Designing a nanobody against a Pseudomonas transcriptional regulator

The target is a transcriptional regulator from Pseudomonas, possibly one domain of it: MSMAMTSQQQVEYLIGQVNALVGQIKLAKNSKGELGRIQAAEQLGHLRGYLTSLEHGGLILQQDGGRLHAALDRYAHFLKGHA

The starting nanobody, numbered sequentially along its chain, is: QVQLVESGGGLVQPGGSLRLSCAASGSDVEKKAVGWYRQAPGKQRELVAHIFRSGSTNYADSVKGRFTISRDNAKNTVYLQMNSLKPEDTAVYYCNEWPEFTLRGDPPFDDDGDSWGQGTQVTVSS

Predicted complex (target, then binder):
Amino acid sequence: MSMAMTSQQQVEYLIGQVNALVGQIKLAKNSKGELGRIQAAEQLGHLRGYLTSLEHGGLILQQDGGRLHAALDRYAHFLKGHA
Amino acid sequence: QVQLVESGGGLVQPGGSLRLSCAASGSDVEKKAVGWYRQAPGKQRELVAHIFRSGSTNYADSVKGRFTISRDNAKNTVYLQMNSLKPEDTAVYYCNEWPEFTLRGDPPFDDDGDSWGQGTQVTVSS
């Protein structure tokens, strides 16, 4: 039997990583250095890819995917506005 | 209105320990992500540790294995246990909170304008 993650576990993982990203963005907002901002932007890009993979695989409800896209877009906007 | 009050700082020798407290009023820390930050004179504020609603934690590399973040929901308080303290840990320590994203809620990103409390001073000196 495979030990692969279920679709629900993958969605929960993504939500956890989104919440971790918020902390990284908050730190980047309060820092003059570019490294924190670059790391947050890179992580945000990874999470968008993860979400897209779940959507293409039919592993996430369309409504839930939309809510996650909206959150990631808002955080991307905040990150750019506080660079 | 949310208020977070840091306490527990002090003067300690290298290798010593301190426990910081972040007492909250006006919000439930069990429903928020809470982080500890620190700022040394002339330096940028940096992340130390986060704790999430689930109890999951993250730490800055510089403090991993020495610091532990925890939460007491009954006291509405988040703690930072600091062991094996080093002179480079000298800083003012601040806590802050933010709401967590959920699938049923709006994407929460409060425009708090970086409102920080006074913090609590930690000084590690020989």

All structures and binding effects here come from a prediction model, and none is measured in the laboratory.

We begin with F52L and P99E, which together are predicted to strengthen binding. In the binder's CDR2, Phe52 lies against the target's Asn19 and Ala20, whereas the smaller leucine keeps only Asn19. In CDR3, Glu99 grazes the target's Val22, where proline had no lasting contact. This round cannot divide the credit, and both mutations pass into the parent, the best design so far.

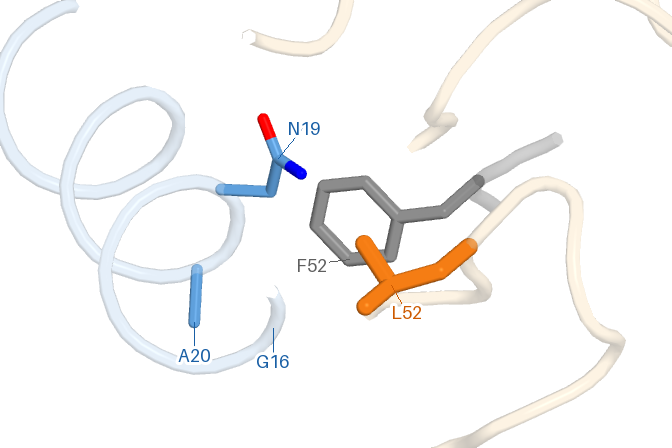
F52L beside the target's Gly16, Asn19 and Ala20, with the old side chain gray, the new one orange and target residues blue. Only one of the repeated predictions is pictured each time, with dashes for its possible hydrogen bonds; a bond that most other predictions lack is treated as absent in the text.

Round two combines L52F with F101V, and the model finds binding far less likely. The parent's Phe101, in CDR3, nestles among the target's Ile15, Val18, Leu68 and Ala71. Valine may be too short for that hydrophobic patch, but the variant has no reliable placement to inspect.

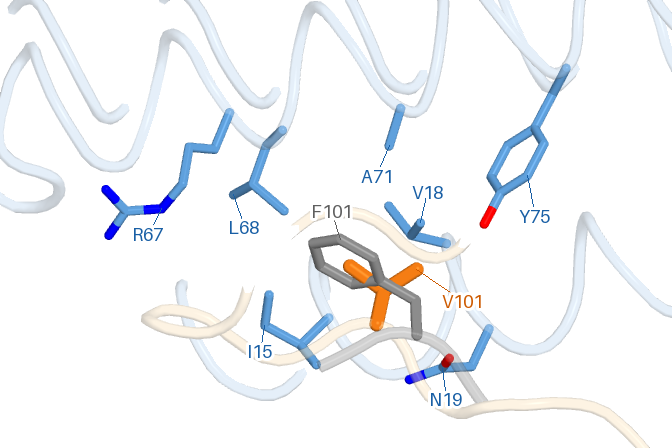
F101V with the target's Ile15, Val18, Leu68 and Ala71.

Next, E100K and P107T are predicted to weaken binding greatly. In the parent, Glu100 touches the target's Asn19, while Pro107 rests on Ala71 and hydrogen-bonds through its backbone to Arg74. The model cannot settle on a complex, so either the charge reversal or the lost proline could be responsible.

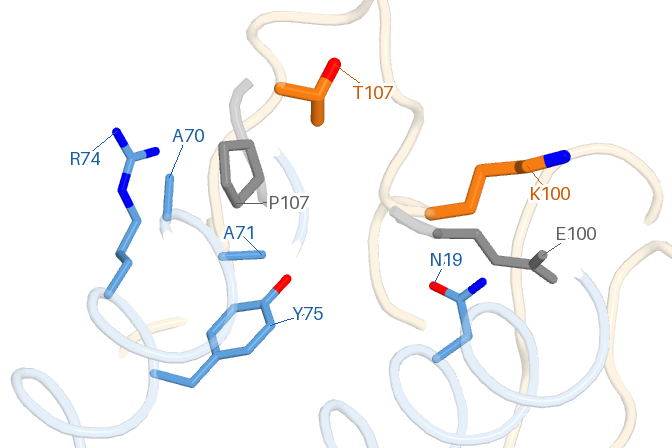
P107T and E100K, laid onto the parent's pose, near the target's Asn19, Ala71 and Arg74.

With H50M and E100H, the nanobody is less likely to bind, by the model. Met50 touches the target's Ala20 as histidine did, and His100 adds a hydrogen bond to Asn19. Elsewhere, backbone hydrogen bonds to the target's Lys26 and Arg74 disappear, so a local gain need not improve the whole.

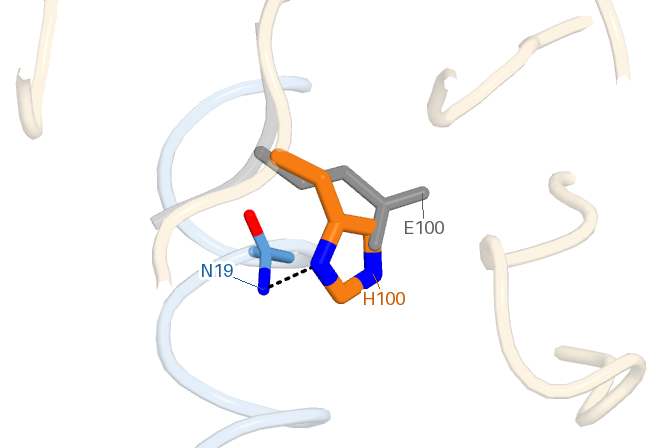
E100H beside the target's Asn19.

Round five tries L52F alone, and it is predicted to weaken binding. Both side chains touch the target's Asn19, so the contacts do not explain the preference. Still, leucine now earns credit of its own, and the milder setback suggests that Val101 contributed much of the loss in round two.

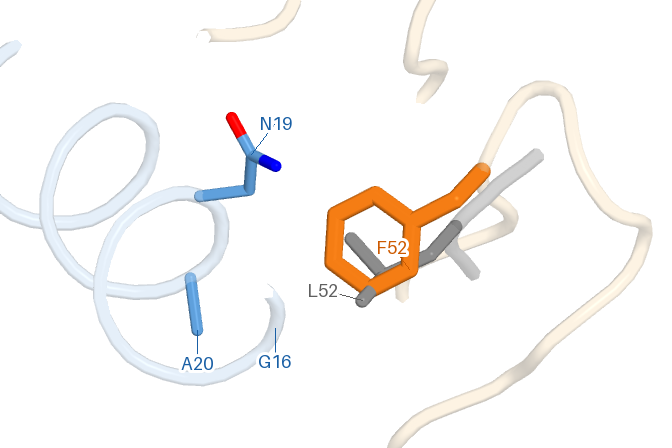
L52F near the target's Gly16, Asn19 and Ala20.

P107D makes binding more likely, by the model. Proline offered the target's Arg74 a backbone hydrogen bond; aspartate forms a salt bridge with it and a hydrogen bond to the target's Tyr75. A short acidic side chain seems well matched to this basic and polar pair. Asp107 joins the parent.

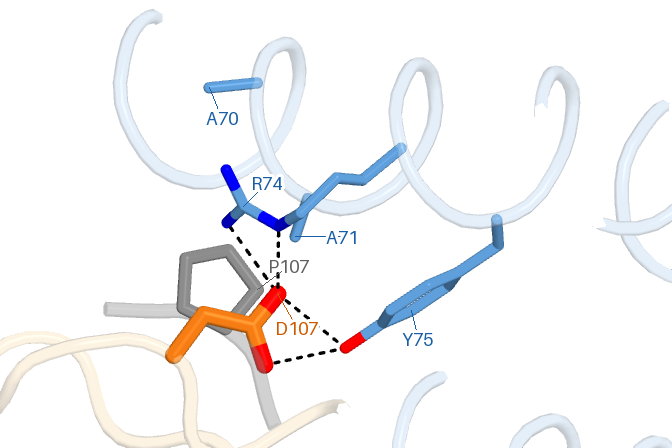
P107D with the target's Ala71, Arg74 and Tyr75.

The pair L103V and D111E is predicted to weaken binding. Val103 retains leucine's contacts with the target's Ile15, Asp64 and Leu68, and Glu111 still touches the target's Phe78. The cost may be indirect, since the binder's Asp110 loses a salt bridge to the target's Lys29.

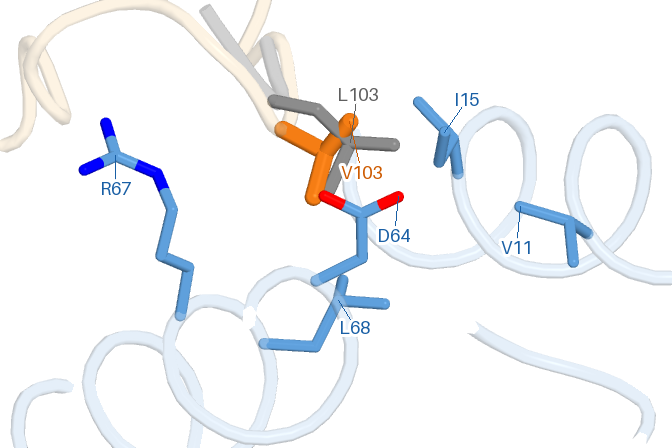
L103V among the target's Ile15, Asp64, Arg67 and Leu68.

In round eight, F109W and D114Q leave the design less likely to bind, by the model. Tryptophan meets the same target residues as phenylalanine: Ile25, Tyr75 and Phe78. Neutral Gln114, however, gives up aspartate's salt bridge to the target's Lys26. That is a plausible cause, though the larger ring may also matter.

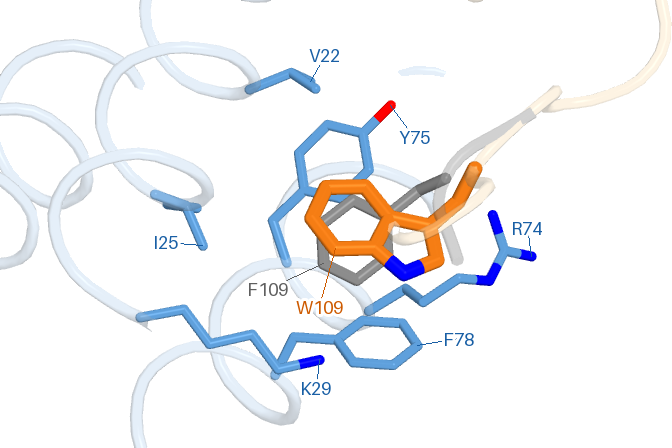
F109W with the target's Ile25, Tyr75 and Phe78.

Now come D106P and D112E, which are predicted to strengthen binding. Pro106 only brushes the target's Arg67, as aspartate did. Asp112 skimmed the target's Lys29, but the longer glutamate makes a salt bridge to Lys26. The nanobody also shifts, with framework Leu47 replacing Tyr37 against the target's Leu27. The bridge, a stiffer loop or the shift could each help, and both mutations carry forward.

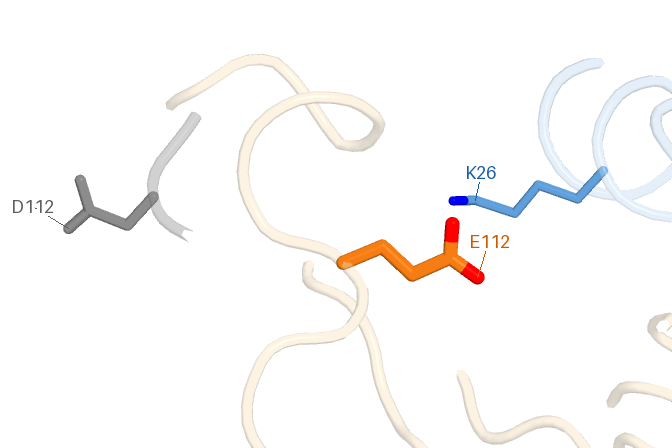
D112E near the target's Lys26, with the old binder laid onto the new pose.

N58V with D107E makes binding much less likely, by the model. In CDR2, Val58 keeps asparagine's contact with the target's Leu27. Glu107 leaves the target's Arg74 and Tyr75 to pair with Arg67 instead. Although Val58 cannot be cleared, this suggests that length matters at 107 as well as charge.

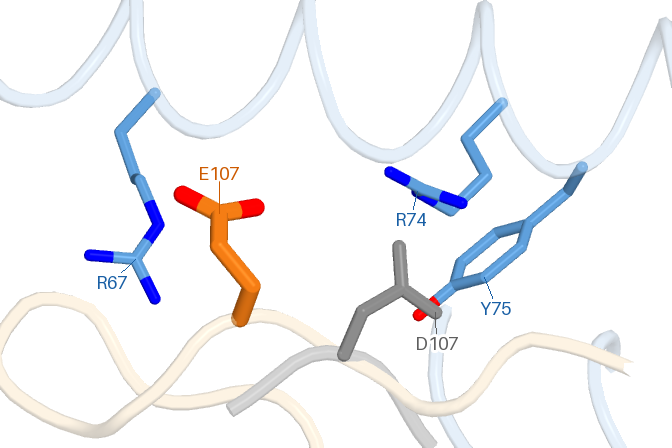
D107E with the target's Arg67, Arg74 and Tyr75.

Round eleven brings R104D and P108S, and a large predicted weakening of binding. The binder's Arg104 had a salt bridge to the target's Asp64, while aspartate merely grazes Arg67. Ser108 loses proline's hold on the target's Val22, and neighboring Asp107 slips off the target's Tyr75. Either mutation could be at fault on this evidence.

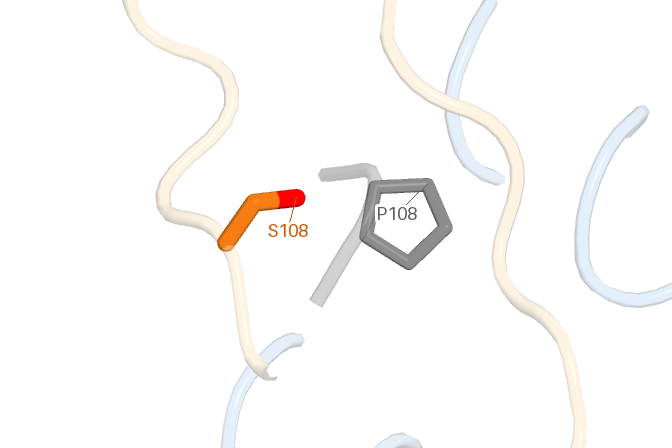
P108S, with the old binder laid onto the new pose and no target residue close enough to draw.

By the model, F101L and G105K leave the nanobody far less likely to bind. Leu101 keeps the target's Ile15 and Leu68 and reaches Tyr75, but lets go of Val18, Arg67 and Ala71. Lys105 loses glycine's backbone hydrogen bond to the target's Arg67, and the binder shifts. Poorer filling of the patch, or positive charge near an arginine, could explain this.

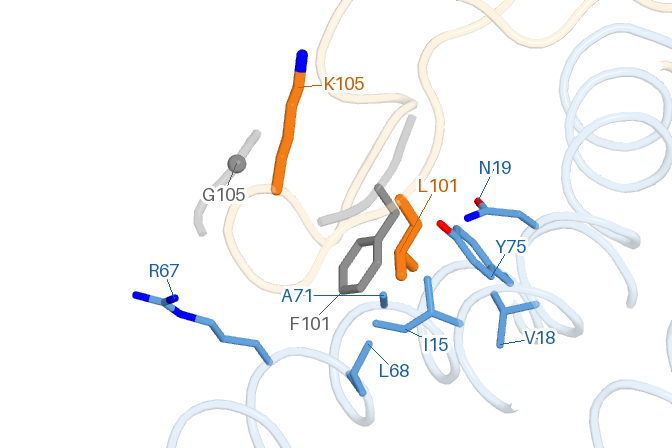
F101L and G105K near the target's Ile15, Val18, Arg67, Leu68 and Ala71.

R104D on its own is predicted to strengthen binding, and it enters the parent. The salt bridge to the target's Asp64 goes and no lasting contact replaces it, so the contacts do not account for the gain. Negative charge may simply suit the nearby target arginines. The loss in round eleven now points to Ser108, at least in that combination.

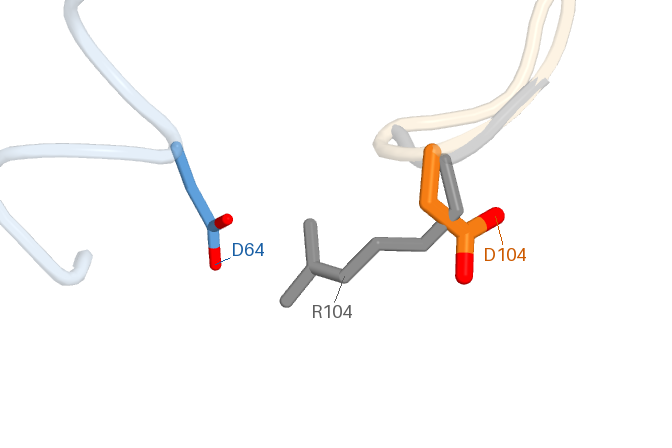
R104D near the target's Asp64.

E100Q and L103H are predicted to weaken binding sharply. Gln100 touches the target's Asn19 just as glutamate did. His103 hydrogen-bonds to the target's Asp64 but abandons leucine's contacts with Ile15 and Leu68. Trading hydrophobic contact for a polar bond looks costly, though the charge lost at 100 may contribute.

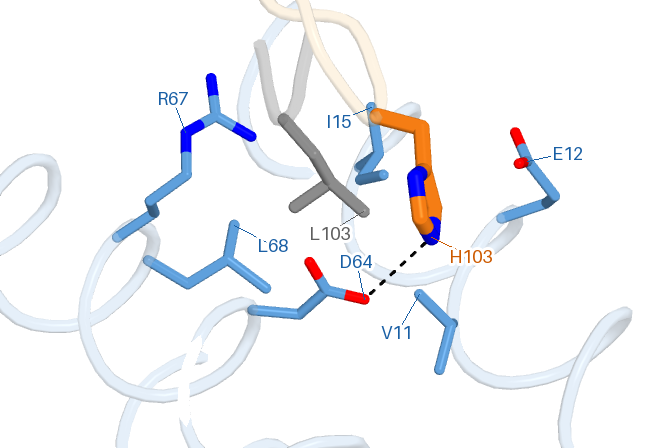
L103H with the target's Ile15, Asp64, Arg67 and Leu68.

With F101Y and L103Q, the model again finds binding much less likely. Tyr101 keeps most of phenylalanine's contacts but brings a hydroxyl to a greasy patch. Gln103 hydrogen-bonds to the backbone of the target's Asp64 and, like histidine, loses Ile15 and Leu68. The repetition suggests that 103 needs a nonpolar side chain, although neither mutation is tested alone.

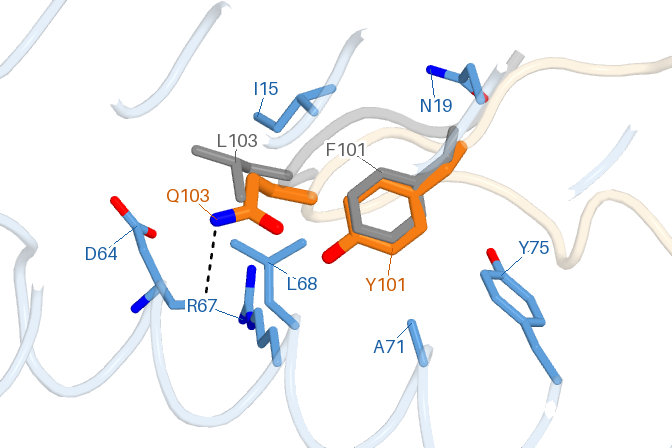
F101Y and L103Q among the target's Ile15, Asp64, Leu68 and Ala71.

G105Q and D110W are predicted to weaken binding greatly. Gln105 preserves the backbone hydrogen bond to the target's Arg67, but Trp110 forfeits aspartate's salt bridge to Arg74 and finds no lasting partner. The binder shifts, as it did when Gly105 was replaced before, so both the glycine and the acid may matter.

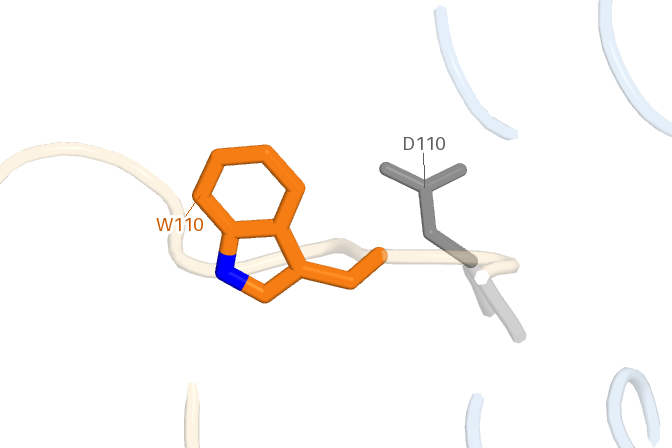
D110W, with the old binder laid onto the new pose and no target residue close enough to draw.

The best design is therefore that of round thirteen, carrying F52L, P99E, R104D, D106P, P107D and D112E. By the model, it is far more likely to bind than the starting nanobody, and its interface is predicted with confidence. Its sequence is: QVQLVESGGGLVQPGGSLRLSCAASGSDVEKKAVGWYRQAPGKQRELVAHILRSGSTNYADSVKGRFTISRDNAKNTVYLQMNSLKPEDTAVYYCNEWEEFTLDGPDPFDDEGDSWGQGTQVTVSS

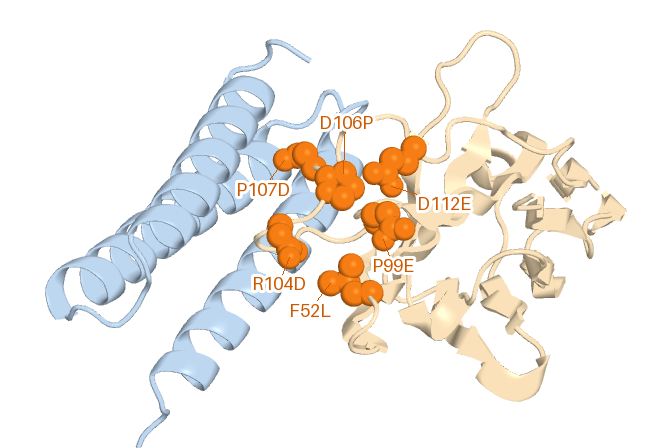
The final complex, with the target pale blue, the binder pale orange and side chains that differ from the start as orange spheres.

So what does this target want? The predictions favor a CDR3 that covers the hydrophobic surface of its helices. That means Phe101 against the target's Ile15, Val18, Leu68 and Ala71, Leu103 against Ile15 and Leu68, Pro108 against Val22, and Phe109 against Ile25, Tyr75 and Phe78. They also favor acids facing the target's Arg74, with short aspartates at 107 and 110, and a loop backbone that hydrogen-bonds to the target's Asn19 and Arg67. Outside CDR3, leucine is preferred to phenylalanine at 52, while the binder's Leu47, His50 and Asn58 surround the target's Leu27.

The predictions argue against resizing the binder's Phe101, putting polar side chains at 103, lengthening Asp107, or replacing Glu100, Gly105 or Pro108, though these warnings rest on paired mutations. They also favor aspartate over arginine at 104, even at the price of a salt bridge.